# A nanobody against a cyanovirin-N domain-containing protein

Target, a cyanovirin-N domain-containing protein from Hypoxylaceae: MRLDIFILSPLATVLNASAIPRDISFANDSLVKAEDESYDCQGSIMCATVHVQACDIAVNSKLIRDDEPNYGSIGSGTPHRGACHGIGSDFGCAILIEGHPGCVRSGNDMWWDYQEIRHSGCHHCGHKYWRDGCATTIDYEPECDRIQ

Starting nanobody (VHH): QVQLQESGGGLVQAGGSLRLSCAASGRTSDIIANGWFRKAPGKEREFVAAIIRVNGIAYYADSVKGRFAFSRDNAKNTVYLQMNSLKPEDTAVYYCVAEVRVVGGTPPRNFYLYWGQGTQVTVSS

This is the structural model for those sequences.
């Protein structure tokens, strides 16, 4: 009588919940943040043409929302650089990780970065600069369909 | 890394025309888009026009559509803004801008903008 080896099914836990904000305070966060965080509202010449709703869709509907480091800059070795949403053509609004190859971030952290960029006063494009020369970027993207 | 020099501004009567030029020097092969912005006293800087280098498609603010025409001469590294049917509302400092993609820039950004010093356009009524 041969005993068959039972293969344990992989834990199929889906961590796609829209995470509730952890412990960020909206009031005065820019005044009490870590010394290496800053924001600006700069971006492409074309940022005035990007509807904010496209950025909201990229962030809220297309990010992989978990705590795994799924996102990173070019050369980081992560599976993704960001997310993008366009309307009808080749362009759209992207959320991206930029900086040196060590810049790696989770989709959950990028979601919070977006909220912070908007809270800092950015109506279209902008950046959160976080430690060690890394950024979370909201910008016009002319090759939106190629962002993964 | 990119330097921009505007010319062609001046004083003109309403209904008149001007042609602005913007000559680029330095690392001009890195330019992926060119644009014009304007700043009037008491107003925020506003988008006027842009041209995408790879496809030559131009985009215009609604306030200038049909009156302004953007063109590019790649051989001269120069962009132009033809301004026709000028109105007093068009009075502003006009800025040329170049957009580049820079890998490894500080601070880290997907695009960097280089601005000219501006040229005054004054449209008298």
């Amino acid at each position: 009588m041969r005993l068959d080896i039972f293969i344990l099914s992989p834990l199929a836990t889906v961590l796609n919940a829209s995470a509730i904000p952890r412990d960020i305070s909206f009031a005065n966060d820019s005044l009490v943040k870590a010394e290496d965080e800053s924001y600006d509202c700069q971006g492409s010449i074309m940022c005035a043409t990007v509807h904010v709703q496209a950025c909201d869709i990229a962030v809220n509907s297309k990010l992989i929302r978990d705590d795994e480091p799924n996102y990173g800059s070019i050369g980081s070795g992560t599976p993704h650089r960001g997310a993008c949403h366009g309307i009808g053509s080749d362009f759209g609004c992207a959320i991206l990780i930029e900086g040196h190859p060590g810049c790696v971030r989770s989709g959950n952290d990028m979601w919070w970065d977006y909220q912070e960029i908007r809270h800092s006063g950015c109506h279209h494009c902008g950046h959160k600069y976080w430690r060690d020369g890394c950024a979370t970027t909201i910008d016009y993207e002319p090759e939106c369909d190629r962002i993964q | 890394q990119v330097q921009l020099q505007e010319s062609g501004g001046g004083l003109v009567q309403a209904g008149g025309s001007l042609r602005l030029s913007c000559a680029a020097s330095g690392r001009t092969s890195d330019i992926i888009a060119n644009g014009w912005f304007r700043k009037a006293p008491g107003k925020e800087r506003e988008f006027v026009a842009a041209i995408i280098r790879v496809n030559g498609i131009a985009y215009y603010a609604d306030s200038v559509k049909g009156r302004f025409a953007f063109s590019r001469d790649n051989a001269k590294n120069t962009v132009y803004l033809q301004m026709n049917s000028l109105k007093p509302e068009d009075t502003a400092v006009y800025y040329c801008v170049a957009e580049v993609r820079v890998v490894g820039g500080t601070p880290p950004r997907n695009f960097y903008l280089y601005w000219g010093q501006g040229t005054q356009v004054t449209v008298s009524s």

Residues are numbered sequentially along each chain, not by an antibody scheme. All structures and outcomes were computed rather than measured, and real binding may differ.

The site included a target helix carrying I45 and M46. Binder A33, F37, A50, V97 and L113 surrounded target I45, while binder I52 and Y59 lay against target M46. Binder E99 hydrogen-bonded to target S44 and the I45 backbone. Further along CDR3, binder residues 107 to 111 reached target strands bearing E98, Y129, A135 and D139.

## The base and middle of CDR3

Round 1. With L113K, the binder was predicted to hold the target more firmly. Leucine had only rested against target I45. Lysine kept that contact and added a hydrogen bond to the target G43 backbone, so a long carbon chain with a polar tip probably suited this spot. Elsewhere, binder V103 met target I74 and binder F111 met target P142, while binder R109 left target H127. This became the working design.

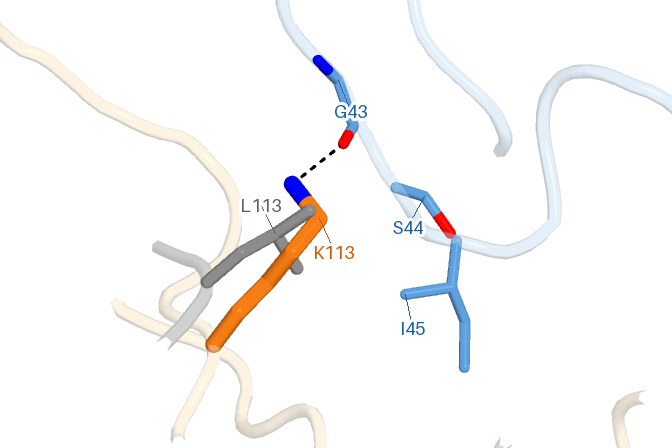
L113K beside target G43, S44 and I45, with the old side chain gray, the new one orange and target residues blue. Dashes in these pictures mark polar contacts in a single prediction; only those that persist from model to model count as bonds in the text.

Round 2. The A50I/P108Y/R109N/F111Y variant's predicted affinity decreased sharply. Binder P108 had nestled against target E98, G99, Y129 and G133 to A135, and binder F111 against target S44, D139, Y140 and P142. Larger side chains may have crowded the interface, but the variant could not be placed reliably enough to tell.

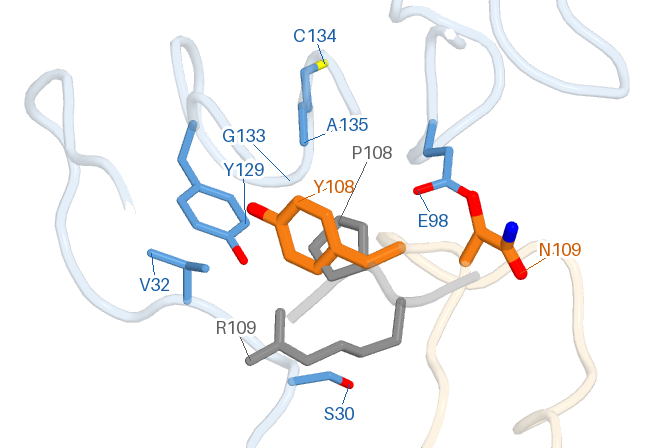
P108Y and R109N near target E98, Y129 and G133 to A135.

Round 3. The predicted effect of P108V was weaker binding. Proline's broad contact shrank to a graze of target E98, G99 and G133, and binder V103 left target I74. With the rest of this loop unchanged, valine apparently fitted the patch less well than the ring.

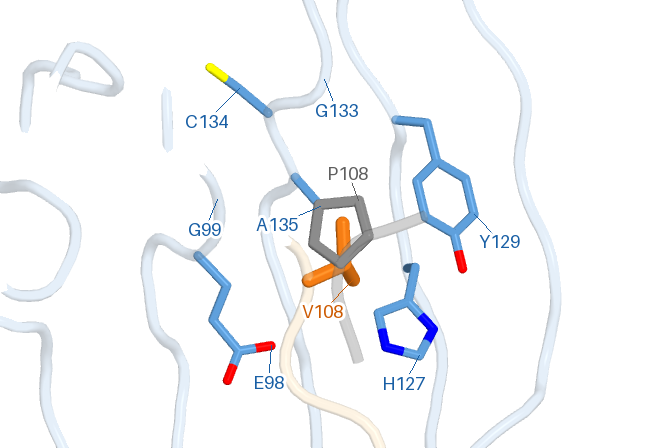
P108V with target E98, G99, Y129 and G133 to A135.

Round 4. The binder with R53G/R109Q/F111Y was a weaker predicted hit than the working design. Binder position 53 had no lasting contact before or after, and Q109 lost arginine's faint touch on target E98. Binder Y111 hydrogen-bonded to target D139 but traded target S44, Y140 and P142 for G43 and H127. That trade may have been costly, though it was not isolated.

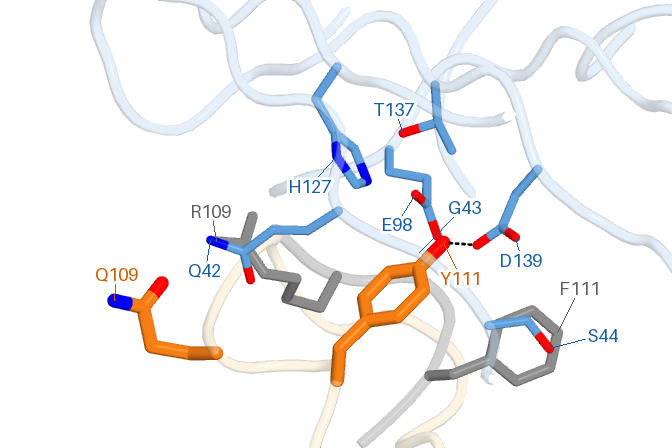
F111Y and R109Q near target G43, S44, E98, H127 and D139.

## The I45 pocket and the neighboring strands

Round 5. Looked at V97N, and the predicted call was greatly reduced binding. Valine had sat against target I45, which asparagine hardly reached, and contacts with target I74 and P142 also went. A polar amide was probably a poor partner for the hydrophobic isoleucine.

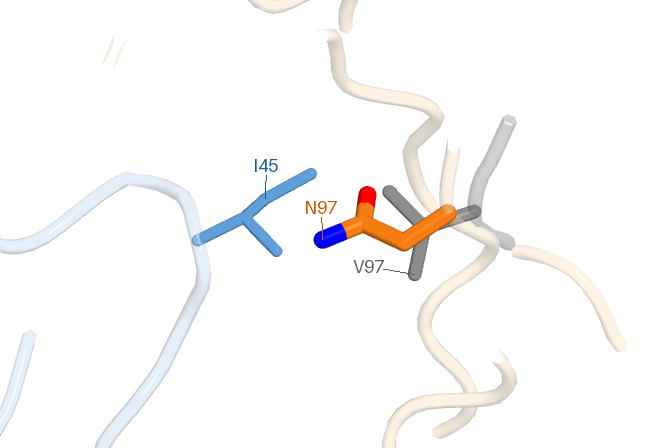
V97N beside target I45.

Round 6. The N55D/V97I/N110S/F111L variant looked, as modelled, like a much worse binder than the working design. Binder position 55 stayed free, I97 still met target I45, and S110 hydrogen-bonded to target E98. Binder L111, however, kept only target S44, and binder P108 lost target E98 and G99. Losing the aromatic ring was one plausible cause.

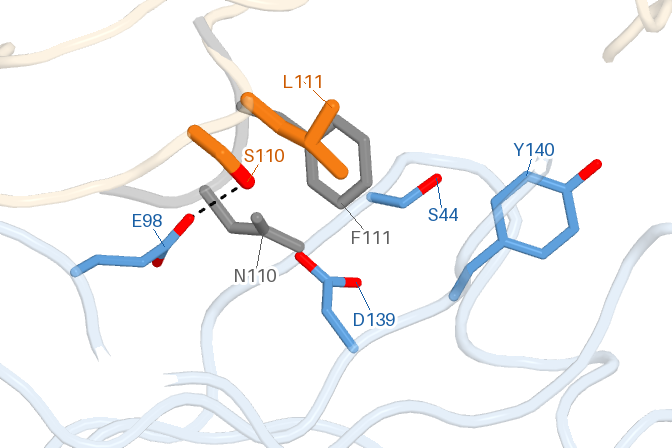
F111L and N110S near target S44, E98, D139 and Y140, with the old binder laid onto the new pose.

Round 7. With R101I/P107G/R109K, the binder was expected to hold the target less firmly. Binder R101's salt bridge to target E141 disappeared, though K109 formed one instead. Binder G107 lost proline's contact with target Y129, and binder P108 lost target G133 and C134. Glycine may have loosened the loop.

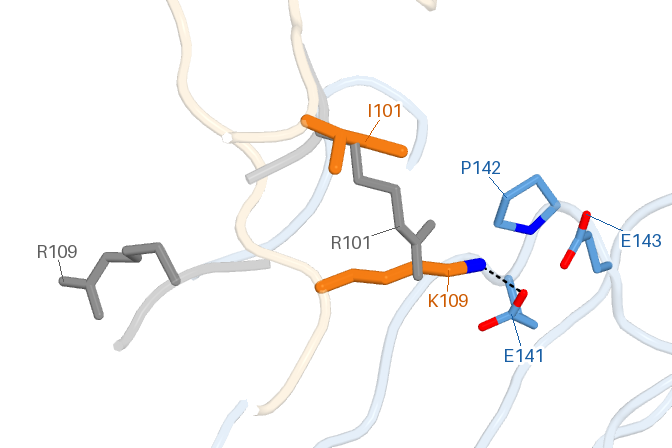
R109K and R101I near target E141, P142 and E143, with the old binder laid onto the new pose.

Round 8. The N110D variant's computed affinity decreased. Asparagine had lain against target E98. Aspartate gained a salt bridge to target R81 but put negative charge beside E98, and binder P108 lost target E98, G99 and G133. Repulsion probably outweighed the new pairing.

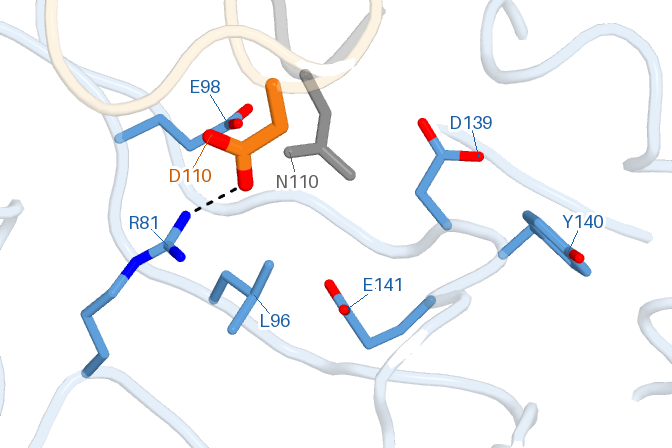
N110D among target R81, E98, D139 and E141.

## Around target S44 and M46

Round 9. The expected effect of Y59L/E99R/R101K/R109L was much weaker binding. No dependable arrangement of the complex emerged. The mutations replaced binder Y59 on target M46 and T49, binder R101 at target E141, and binder E99 with its hydrogen bonds to target S44 and I45. Reversing the charge at 99 was a reasonable suspect.

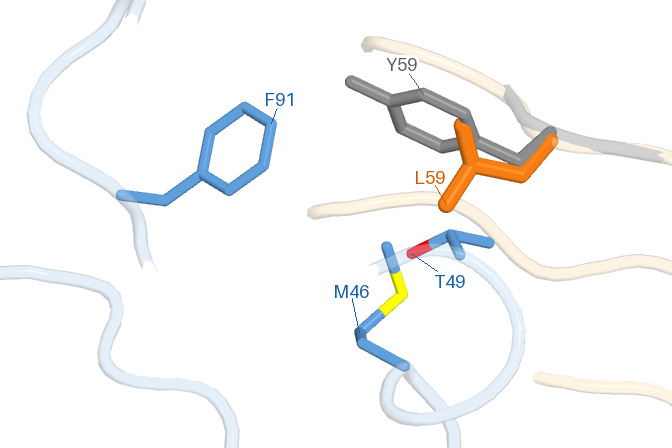
Y59L near target M46, T49 and F91, with the variant laid onto the earlier design's pose.

Round 10. The binder with E99M/P107K/R109Y was a far weaker predicted hit than the working design, and its placement was also uncertain. Methionine could not be expected to reproduce glutamate's hydrogen bonds. Both replacements of binder E99 thus suggested an anchoring role, although neither came alone, and here the proline against target Y129 was removed too.

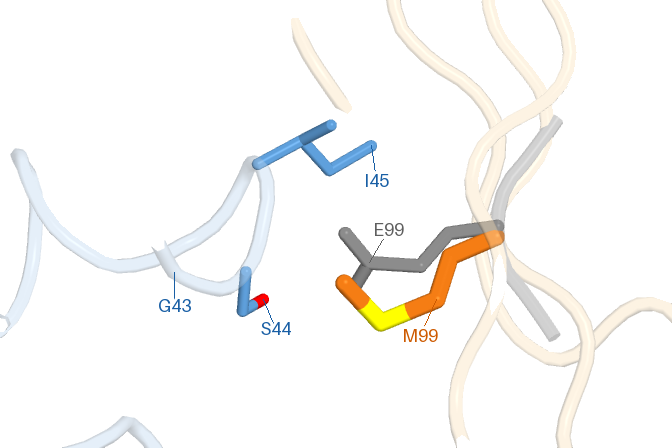
E99M near target G43, S44 and I45, with the variant laid onto the earlier design's pose.

## The acidic strand surface

Round 11. Looked at Y59N/P108L/N110R/F111M, and the prediction was reduced binding. Binder R110 formed salt bridges with target E98, D139 and E141, and binder N59 kept target M46 and T49. But binder L108 lost target E98, G99 and A135, and M111 only brushed target S44 and D139. Those losses may have outweighed the charge pairing. The working design still carried only L113K.

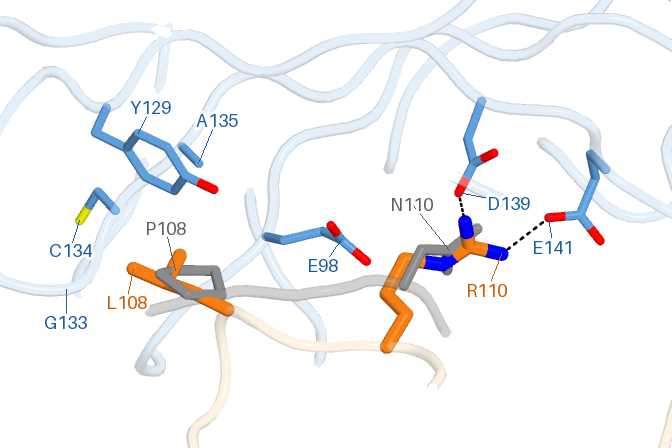
P108L and N110R with target E98, Y129, C134, D139 and E141.

Round 12. The A33V/P108V/R109Q/N110R variant looked like a better binder than the working design in the prediction. Binder R110 again bridged target E98, D139 and E141, and it hydrogen-bonded to the target Y140 backbone despite the like charge of target R81 nearby. This time binder F111 was retained. Binder V33 reached target M46 as well as I45, V108 covered less than proline had, and Q109 made no lasting contact.

Since P108V alone had been unfavorable, the gain probably came from its companions, plausibly arginine's match to the acidic cluster and fuller packing at 33. All four mutations entered the working design.

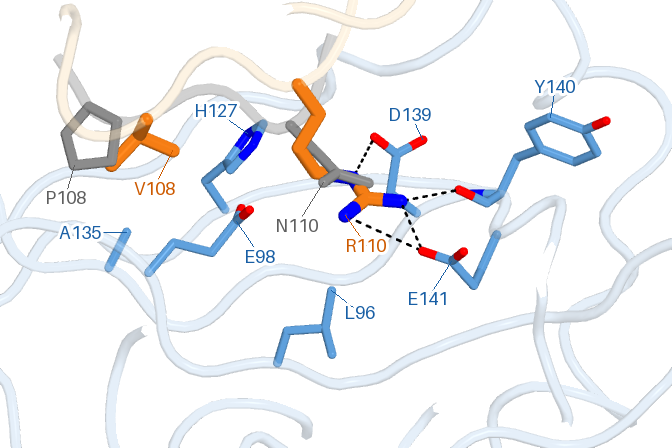
P108V and N110R with target E98, A135, D139, Y140 and E141.

Round 13. With I52L/R101P/P107S/F111Y, the binder was predicted to hold the target about as firmly. Binder P101 gave up target E141 and P142, L52 kept target M46 but lost F91, and S107 skimmed target E98 and G99. Binder Y111 stayed on target S44 and hydrogen-bonded to the Y140 backbone. The contacts did not clearly explain why the losses cost so little. The variant was not carried forward.

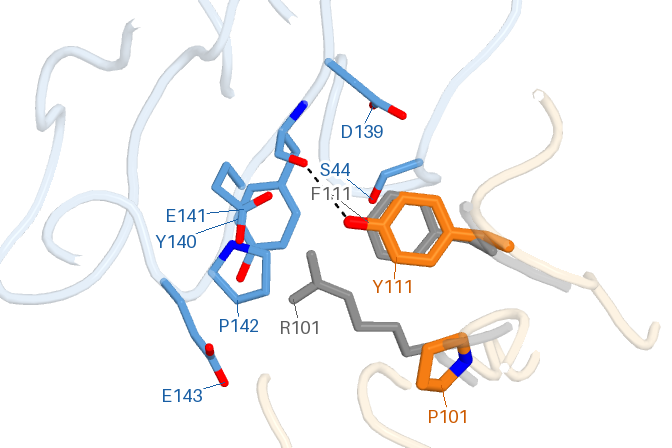
F111Y and R101P near target S44 and D139 to E143.

Round 14. The V33I/R101W/R110Y/F111L variant's modelled affinity decreased steeply. The salt bridges from both binder arginines vanished, and the nanobody shifted on the target. Binder Y110 lay on target E98 and G99, L111 touched only target G43, and I33 added target Y140. Stripping positive charge and the phenylalanine ring from this acidic surface likely contributed.

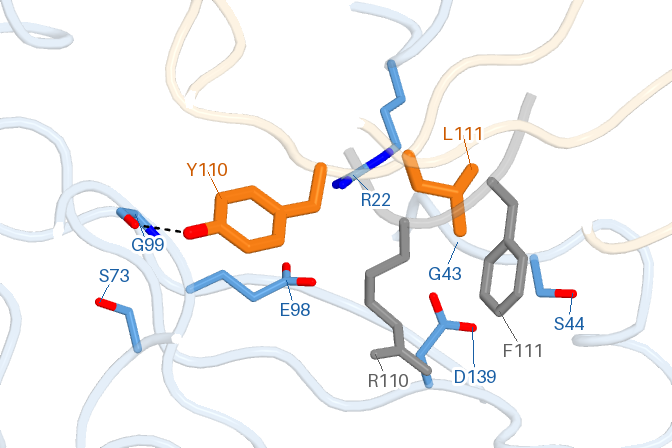
R110Y and F111L near target G43, S44, E98, G99 and D139.

## CDR2 and the CDR3 tip

Round 15. The predicted effect of I52L/T106Y/P107S was stronger binding. Binder T106 had lacked a stable partner, whereas tyrosine lay against target H100 and P101, whose rings offer good surfaces for an aromatic side chain. Binder L52 kept target M46 and F91, position 107 stayed free, and binder N55 lost a hydrogen bond to target D90 gained in round 12. Tyrosine was the most plausible contributor, though untested alone. All three mutations joined the working design.

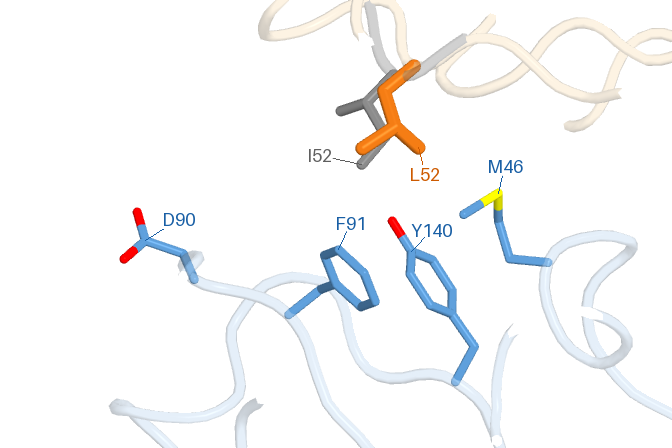
I52L with target M46, D90, F91 and Y140.

Round 16. The binder with Y106S/V108T/R110H was a weaker predicted hit than the working design. Binder S106 kept target H100 but lost P101, and T108 exchanged target E98 for G133. Binder H110 hydrogen-bonded to target E98 and E141, but the shorter, mostly neutral histidine made no salt bridges. New hydrogen bonds from binder S107 and Q109 to target G99 and Y129 apparently did not compensate.

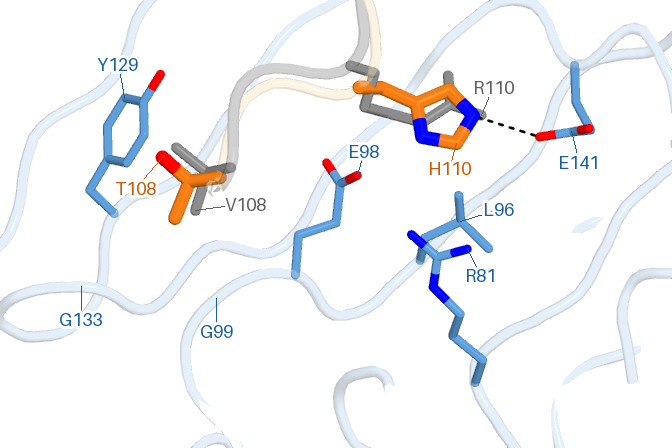
R110H and V108T with target E98, Y129, G133 and E141.

## CDR1 and the CDR3 flanks

Round 17. Looked at N34D/G35N/R101K/F111Y, and the predicted call was greatly reduced binding. Binder N34 and G35 had sat at the fringe of target I45, so added charge and bulk there may have disturbed the pocket. Binder R101 and F111 had both met target P142. Without a trustworthy model of the complex, the cause stayed unresolved, and the variant was dropped.

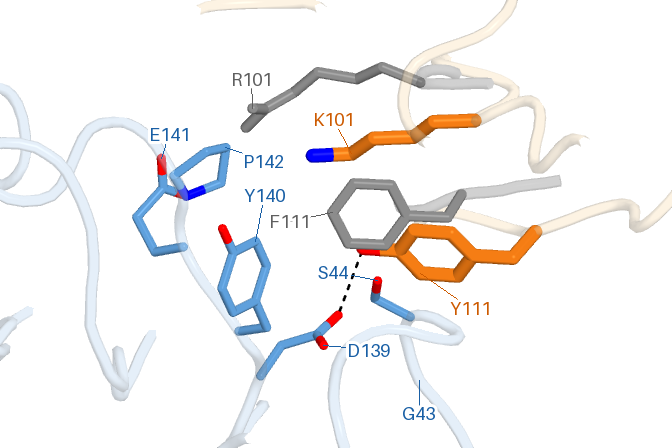
F111Y and R101K near target S44 and D139 to P142.

## What this target wants from a binder

The best design came from round 15 and carried A33V/I52L/T106Y/P107S/P108V/R109Q/N110R/L113K. It was predicted to bind far better than the start, with a confidently modelled interface.

Its sequence: QVQLQESGGGLVQAGGSLRLSCAASGRTSDIIVNGWFRKAPGKEREFVAAILRVNGIAYYADSVKGRFAFSRDNAKNTVYLQMNSLKPEDTAVYYCVAEVRVVGGYSVQRFYKYWGQGTQVTVSS

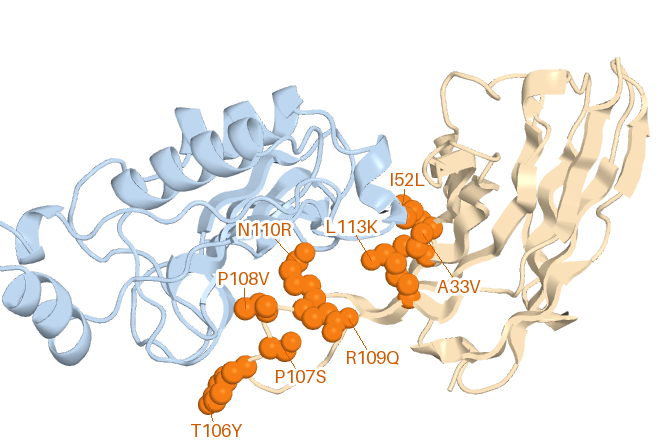
The whole final complex, target pale blue and binder pale orange, with side chains that differ from the start as orange spheres.

The predictions favored a hydrophobic enclosure for the target helix: binder V33, F37 and V97 around target I45, and binder L52 and Y59 over target M46 and F91. Beside it, they favored hydrogen bonds from binder E99 to target S44 and the I45 backbone, and from binder K113 to the target G43 backbone. Only L113K was predicted to help on its own.

On the strands, the predictions favored a long positive side chain, arginine, at binder 110 facing target E98, D139 and E141, with an aromatic ring retained at 111. Binder R101 also paired with target E141 but was dispensable in one combination. A compact nonpolar residue suited binder 108, with valine succeeding only alongside other mutations, and tyrosine at 106 extended the interface to target H100 and P101.

The predictions disfavored a polar amide at binder 97 and an acid at 110. Less certainly, because the mutations came in groups, they argued against replacing binder E99, putting leucine or methionine at 111, and adding charge or bulk at 34 and 35.